# Shaping a nanobody against an IDEAL domain protein

The target, an IDEAL domain-containing protein from Bacillaceae: MQSVKMLKPYYVKKDERFVRIILAFQYFSVVMDEQLYHFIPLEAREIVIDRYNREIVNKQDQFVFQKGVNYIKLPLYKLMKFESFEEQLNNITDEYFDEQPRVTQAEVDLVVSHLVEQNIYRLIDRSLVLGDKDQFLELTSYLYSSE

The starting nanobody: QVQLVESGGGPVEAGGSLRLSCAASGRTSDIILMAWFRQAPGKEREFLSVLMWFNGVTSIADSVKGRFTMSRDPAKITVYLQMNGLKPEDTAVYYCAALPLSDTGDPKDPSSYNDWGQGTQVTVSS

In silico complex, binder last:
């Protein structure tokens, strides 16, 4: 039995064409063979949906999951077949397809910018834990270049 | 790719303790697992412990559970094996191994690991 235990956005970013669901290691988990695995943001970190045709764009992206010392890589097209994946994804995305905006674009942009920064700080912390100097420098450079 | 250097081995009396270290250098950004194995003369390499680098979770072999523990220093990209209550049957060469995220494998299977240290000898006298 393969199912999605939890799928919640860290934040959602949209433009005219795409909805991007940014994922964090605390908010995405799956069950495989009765074992709970947690998402870790080592490769793919987002689900991209085309608002025009309502299709997932990045079906080939690899998502990494961890249970203790075990890890697995799953392409999104396999995750799409997990029980409750479509339902939980729709719960995140329904308001972006059928509803008038409930907040101003400025309010959305402020929240998205803050959440992106928080996630970058978490990834910086991970890069320090792993001793990934190149990733550390890249991520900190991103923070100072965004205005 | 990744260079691993073990240290801390040597002679020890039965019942004693040792702490092994394995420092990683080179292309370390990819490391997903680090593990300890040992090999006694005439035997195959035996799994002892493994650490998941993302969050430091460890697994330890039943044969040494309660006596050996694995830990890390992320700033030095170093793992440790604390060995207590040592017995003559613990005499072996102890090896450190690493697995990058680009590969896949069974964390407890030595054939899964690409990068190995030179080993450090532990000799437990009775």
């Amino acid at each position: 039995m393969q199912s999605v235990k939890m799928l919640k956005p860290y934040y959602v970013k949209k433009d005219e064409r795409f909805v991007r669901i940014i994922l964090a290691f605390q908010y995405f988990s799956v069950v495989m063979d009765e074992q709970l695995y947690h998402f870790i943001p080592l490769e793919a970190r987002e689900i991209v949906i085309d608002r025009y045709n309502r299709e997932i764009v990045n079906k080939q992206d690899q998502f990494v999951f961890q249970k203790g010392v075990n890890y697995i890589k799953l392409p999104l097209y396999k995750l799409m077949k997990f029980e409750s994946f479509e339902e939980q994804l729709n719960n995140i995305t329904d308001e972006y397809f059928d509803e008038q905006p409930r907040v101003t674009q400025a309010e959305v942009d402020l929240v998205v910018s803050h959440l992106v920064e928080q996630n970058i700080y978490r990834l910086i912390d991970r890069s320090l834990v792993l001793g990934d100097k190149d990733q550390f420098l890249e991520l900190t450079s991103y923070l100072y270049s965004s205005e | 790719q990744v260079q691993l250097v073990e240290s801390g081995g040597g002679p020890v009396e039965a019942g004693g303790s040792l702490r092994l270290s394995c420092a990683a250098s080179g292309r370390t950004s990819d490391i997903i697992l680090m593990a300890w194995f040992r090999q006694a003369p005439g035997k195959e390499r035996e799994f002892l412990s493994v650490l998941m680098w993302f969050n430091g979770v460890t697994s330890i072999a039943d044969s040494v559970k309660g006596r050996f523990t694995m830990s890390r220093d992320p700033a030095k990209i170093t793992v440790y094996l604390q060995m207590n209550g040592l017995k003559p049957e613990d005499t072996a060469v102890y090896y450190c191994a690493a697995l990058p995220l680009s590969d896949t494998g069974d964390p407890k299977d030595p054939s899964s690991y690409n990068d190995w240290g030179q080993g450090t000898q532990v000799t437990v006298s009775s």

The target site combines strand residues Val64, Gln66, Asn70, Tyr71 and Lys73 with loop residues Phe25, Ile40, Pro41, Leu42, Glu43, Gly68 and Val69. The nanobody meets it through its three binding loops, CDR1 to CDR3. Residues are numbered sequentially along each chain, not by an antibody scheme.

All structures and outcomes here are computed predictions, with no measurements behind them. Each mutant is made from, and compared with, the best design so far.

## 1. F54H

Binder Phe54, in CDR2, rests against target Phe25, Ile40 and Pro41. Would F54H tighten or loosen the grip?

Loosen it sharply, the prediction says, so Phe54 stays. No reliable bound arrangement emerges. Histidine's smaller, more polar ring probably suits this hydrophobic patch poorly.

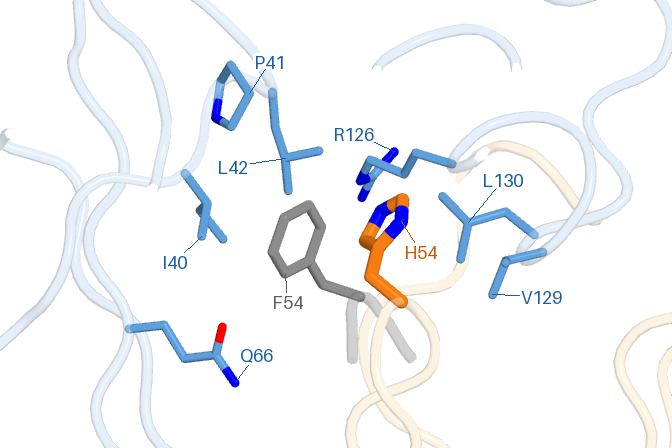
F54H overlaid on the earlier pose, with the old side chain gray, the new one orange and target residues, including Ile40, Pro41 and Leu42, blue. Only one of the repeated predictions is pictured each time, with dashes for its possible hydrogen bonds; the text goes by what most predictions agree on, which may be fewer bonds.

## 2. M52F + F54Y

In CDR2, Met52 lies against target Gln66, Val69 and Tyr71, while Phe54 covers Phe25, Ile40 and Pro41. Does M52F + F54Y weaken or strengthen the hold?

It strengthens the predicted hold, and both replacements are carried forward. Phe52 keeps methionine's partners and adds target Ile40, while Tyr54 touches Ile40, Pro41 and Leu42. A broad, rigid ring at 52 may fill the space better, though this mutant cannot apportion the credit.

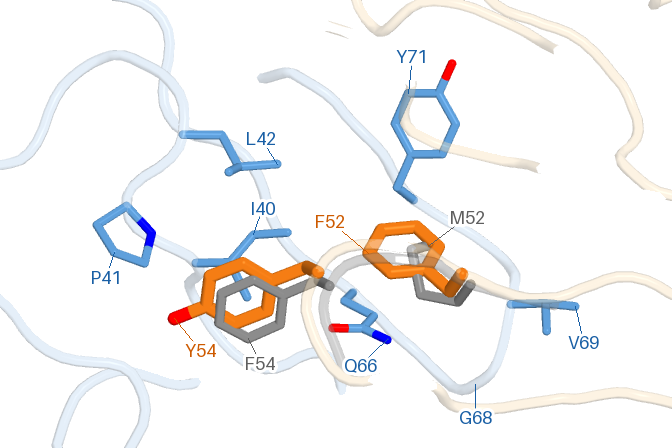
M52F + F54Y among target Ile40, Pro41, Leu42, Gln66, Val69 and Tyr71.

## 3. L101S

Leu101, in CDR3, nestles among target Leu42, Glu43, Val64 and Tyr71, and its backbone hydrogen-bonds to Lys73. If L101S were made, would you expect a stronger or weaker binder?

Much weaker, by prediction, and the leucine is retained. The complex can no longer be modelled with confidence. Serine could still offer the backbone bond, so the likely loss is leucine's nonpolar bulk.

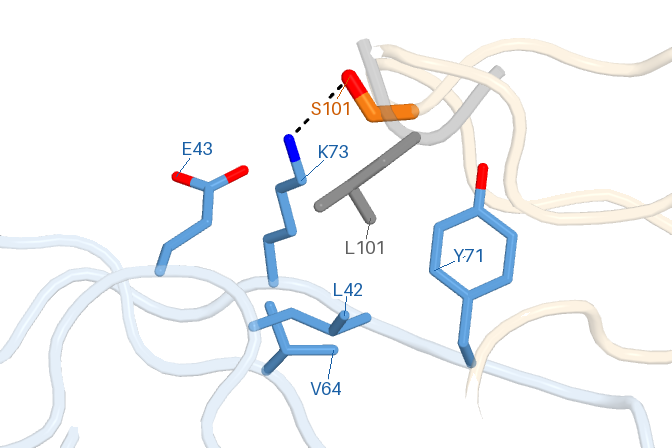
L101S beside target Leu42, Glu43, Val64, Tyr71 and Lys73.

## 4. V50L + T58W

In CDR2, Val50 sits against target Val69, which Thr58 only grazes. How would you characterise the impact of V50L + T58W on the bound state?

The modelled bound state is severely destabilised, and the pair is dropped. No dependable contacts remain to inspect. Both side chains grow, so crowding near Val69 is plausible, but either could be responsible.

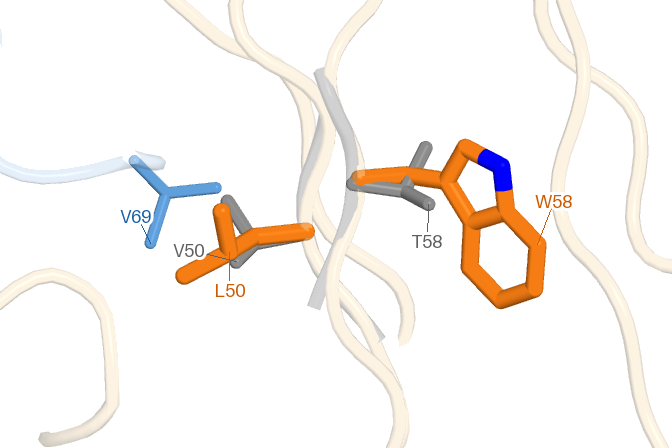
V50L + T58W overlaid on the earlier pose near target Val69.

## 5. L99I

Leu99, in CDR3, now just brushes target Tyr71. Does L99I raise binding?

It doesn't; predicted binding falls steeply, so Leu99 remains. The mutant has no trustworthy placement on the target, which so faint a contact hardly explains. Isoleucine branches nearer the backbone and may disturb the shape of CDR3.

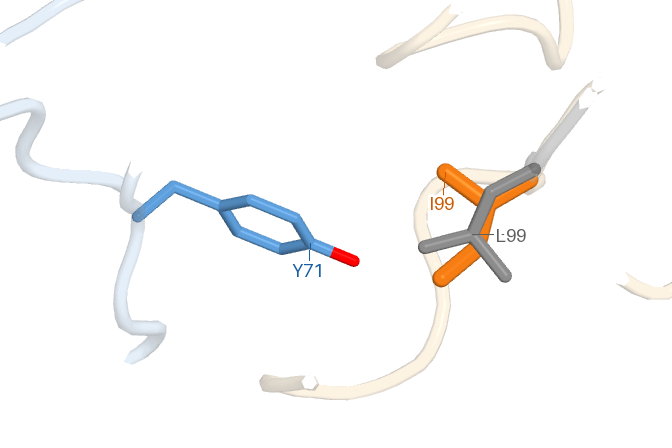
L99I next to target Tyr71.

## 6. L101F

Binder Leu101 fills the space between target Leu42, Glu43, Val64 and Tyr71, with its backbone bonded to Lys73. Would L101F tighten or loosen the grip?

Loosen it greatly, according to the model, and the replacement is discarded. No convincing complex is found. With serine also disfavored, this spot seems to need leucine's size and shape as well as its hydrophobicity.

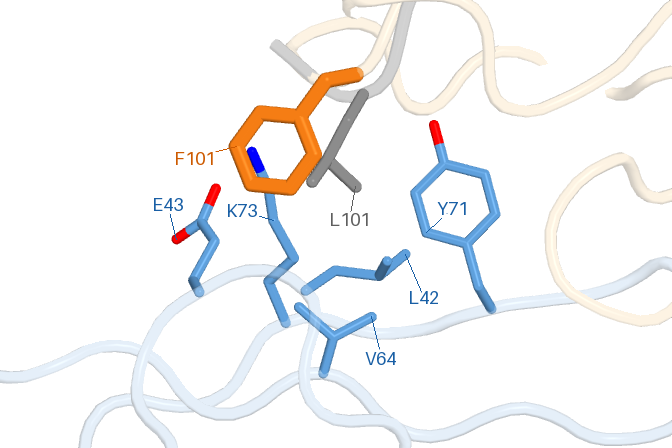
L101F overlaid on the earlier pose among target Leu42, Glu43, Val64, Tyr71 and Lys73.

## 7. V57I + L101K

Val57, in CDR2, leans on target Gly68, and Leu101 occupies its niche beside Leu42, Glu43, Val64, Tyr71 and Lys73. Does V57I + L101K weaken or strengthen the hold?

It weakens the predicted hold drastically, and neither replacement is kept. The binder's position becomes uncertain. Lysine might have paired with Glu43, but it also brings a charge close to Lys73 and nonpolar surfaces. The earlier results at 101 make it the likelier cause, though V57I is not tested alone.

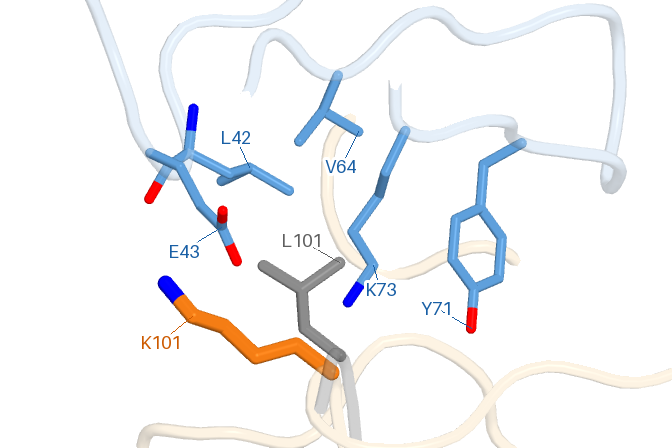
L101K overlaid on the earlier pose, with target Leu42, Glu43, Val64, Tyr71 and Lys73.

## 8. S59K + L99V

Ser59, in CDR2, contacts target Val69, and Leu99, in CDR3, skims Tyr71. Would S59K + L99V give a stronger or weaker binder?

A far weaker one is predicted, so both original residues stay. The model settles on no credible pose. Valine shares isoleucine's early branching, while a long, charged lysine may fit badly beside Val69. Either or both could be at fault.

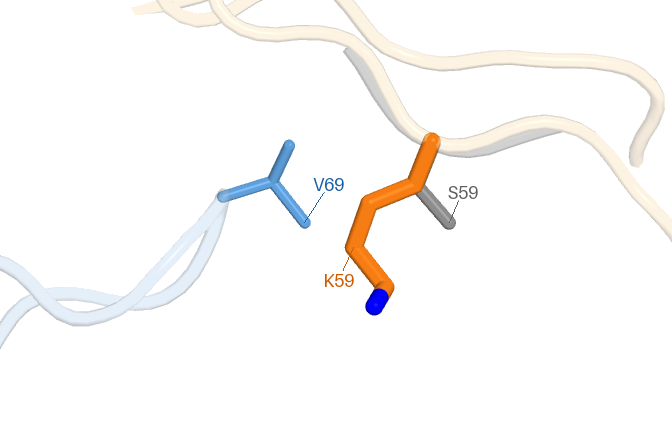
S59K overlaid on the earlier pose beside target Val69.

## 9. L33V + F52Y

Leu33, in CDR1, lightly touches target Val69 and Tyr71, while Phe52 presses on Ile40, Gln66, Val69 and Tyr71. What does L33V + F52Y do to the bound state?

It is heavily destabilised in the computation, and the pair is set aside. No secure docking arrangement appears. Tyrosine may bury a hydroxyl without a partner, or the shorter valine may withdraw support from neighbouring loops; the two effects cannot be separated.

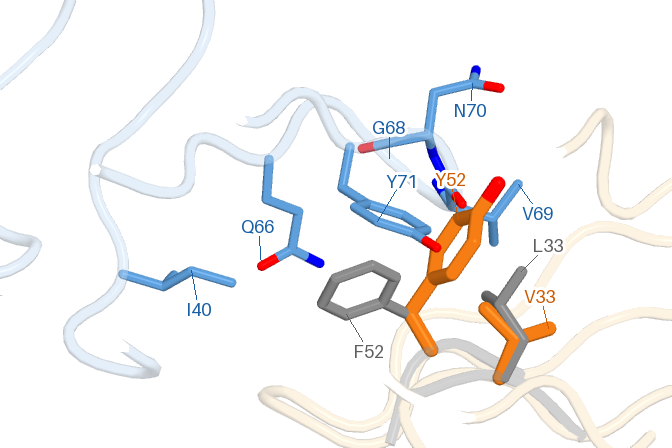
L33V + F52Y overlaid on the earlier pose near target Ile40, Gln66, Val69 and Tyr71.

## 10. P100I

Pro100, in CDR3, makes only glancing contact with target Tyr71. Does P100I raise binding?

It does, in the prediction, and Ile100 joins the best design so far. Isoleucine hardly touches Tyr71 either, and binder Leu101 loses its packing on target Leu42 and its backbone bond to Lys73. The contacts therefore do not explain the gain. Removing proline's backbone constraint may let the loop settle more comfortably.

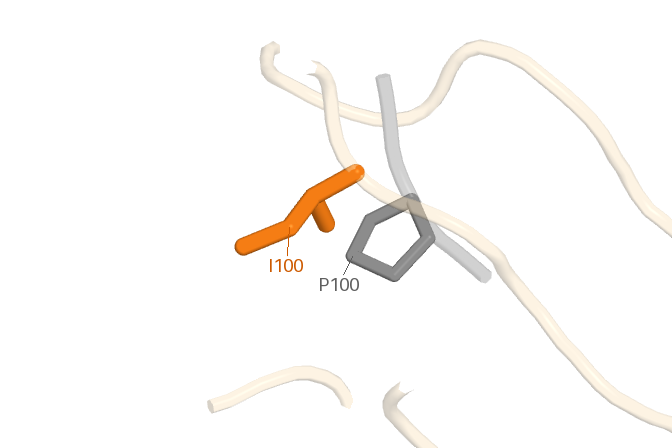
P100I, with no target residue close enough to be drawn.

## 11. I32V + G105S

Ile32, in CDR1, rests on target Tyr71, whereas Gly105, in CDR3, has no lasting contact with the target. Would I32V + G105S tighten or loosen the grip?

Tighten it, the model predicts, and both are carried forward. Val32 touches target Leu42 as well as Tyr71, and Ser105 now lies against Tyr71 too. The smaller valine may allow a closer approach, and serine may steady the loop, but neither can be credited alone.

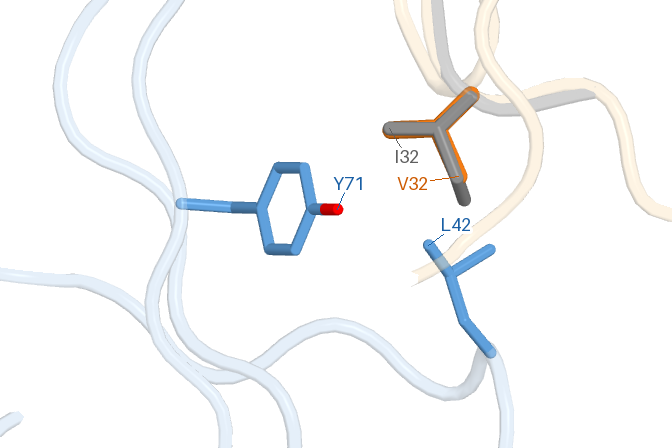
I32V beside target Leu42 and Tyr71, with the old binder overlaid on the new pose.

## 12. Y54F + T104V

Binder Tyr54 now covers target Phe25, Ile40 and Pro41, and Thr104, in CDR3, grazes Tyr71. Does Y54F + T104V weaken or strengthen the hold?

It weakens the predicted hold considerably, and the pair is not adopted. The binder shifts position, neither new residue keeps a steady target contact, and Leu101 parts from target Val64. Each replacement removes a hydroxyl group, and this mutant alone cannot say which loss matters.

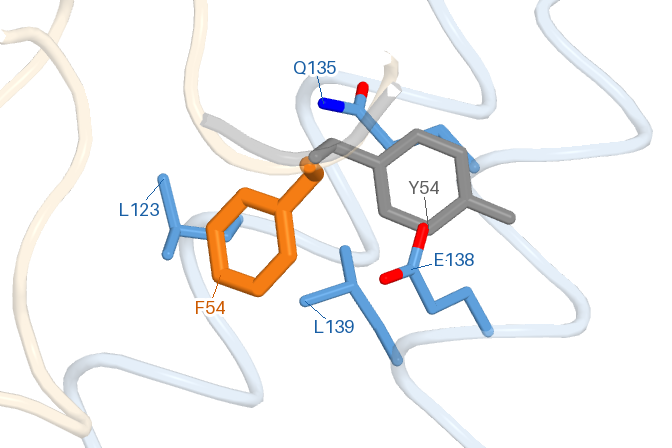
Y54F near target Leu123, Gln135, Glu138 and Leu139, with the old binder overlaid on the new pose.

## 13. L101G

Binder Leu101 now contacts target Leu42, Glu43, Val64, Tyr71 and Lys73. If L101G were made, would you call the result a stronger or weaker binder?

Much weaker, as modelled, and leucine stays. No well-defined complex results. Glycine presumably leaves the niche empty and makes the loop floppier, in keeping with a need for a closely fitting side chain.

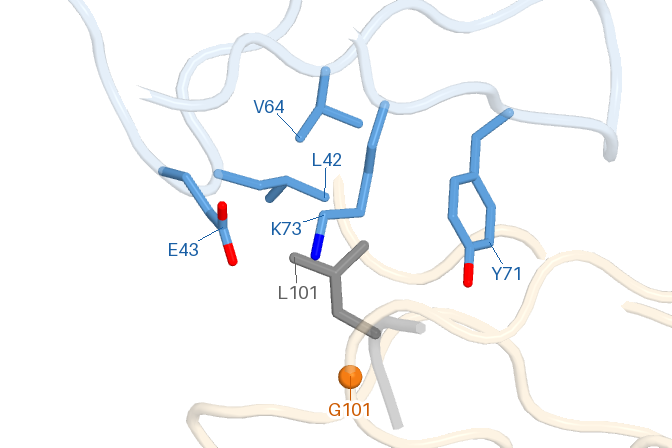
L101G overlaid on the earlier pose among target Leu42, Glu43, Val64, Tyr71 and Lys73.

## 14. Y54F

Binder Tyr54 lies on target Phe25, Ile40 and Pro41. How would you characterise the impact of Y54F alone on the bound state?

The predicted bound state is essentially unaltered, so Tyr54 is left in place. Phenylalanine meets the same partners, suggesting that the ring matters and the hydroxyl is dispensable. That points to T104V, alone or in combination, as the trouble in mutant 12. It also hints that M52F drove the gain in mutant 2, although the surrounding sequence has since changed.

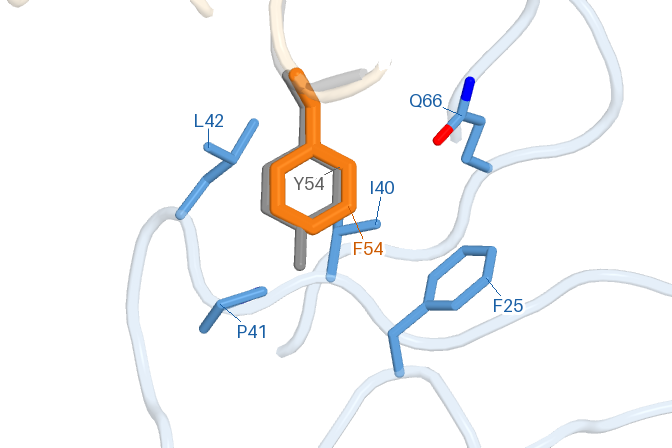
Y54F beside target Phe25, Ile40, Pro41, Leu42 and Gln66.

## 15. Y54D + D103V

Tyr54 rests on target Phe25, Ile40 and Pro41, while Asp103, in CDR3, forms a salt bridge with Lys73. Does Y54D + D103V raise binding?

It doesn't; computed binding drops sharply, and both replacements are rejected. The binder cannot be placed reliably. Aspartate brings charge to a hydrophobic patch, and valine cannot form the salt bridge. Either could account for the loss.

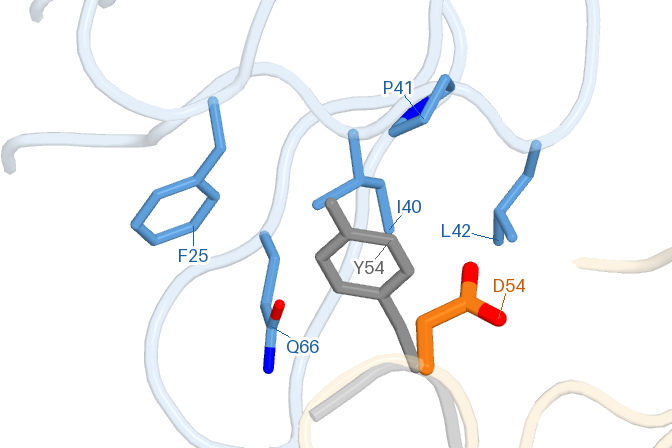
Y54D overlaid on the earlier pose near target Phe25, Ile40, Pro41, Leu42 and Gln66.

## What this target wants from a binder

The best design overall is mutant 11, carrying I32V + M52F + F54Y + P100I + G105S. It is predicted to bind far better than the start, with a confidently modelled interface.

Its sequence: QVQLVESGGGPVEAGGSLRLSCAASGRTSDIVLMAWFRQAPGKEREFLSVLFWYNGVTSIADSVKGRFTMSRDPAKITVYLQMNGLKPEDTAVYYCAALILSDTSDPKDPSSYNDWGQGTQVTVSS

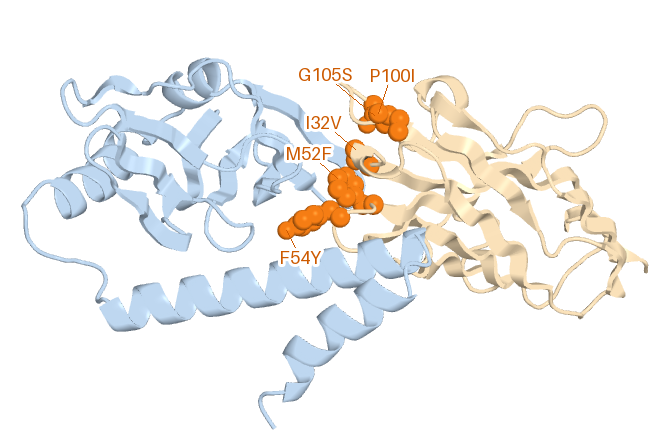
The final complex, with the target pale blue, the binder pale orange and side chains that differ from the start as orange spheres.

The predictions favor a largely nonpolar interface built around target Tyr71 and Val69. Binder Val32, Phe52, Leu99, Leu101 and Ser105 gather on Tyr71, while Val50, Phe52, Ser59 and Pro107 cover Val69, and Val57 meets Gly68. They favor leucine at 101, phenylalanine at 52, and either phenylalanine or tyrosine at 54 over target Phe25, Ile40 and Pro41. Polar links complete the modelled fit: binder Asn55 hydrogen-bonds to Gln66, Ser102 hydrogen-bonds to Tyr71, and Asp103 pairs with Lys73. Isoleucine is preferred to proline at 100, despite little direct contact.

The predictions argue against smaller or aromatic residues at 101, histidine at 54 and isoleucine at 99. With less certainty, because these replacements came in pairs, they also discourage charge at 54 or 101, bulkier residues beside target Val69, tyrosine at 52, and valine in place of Asp103 or Thr104.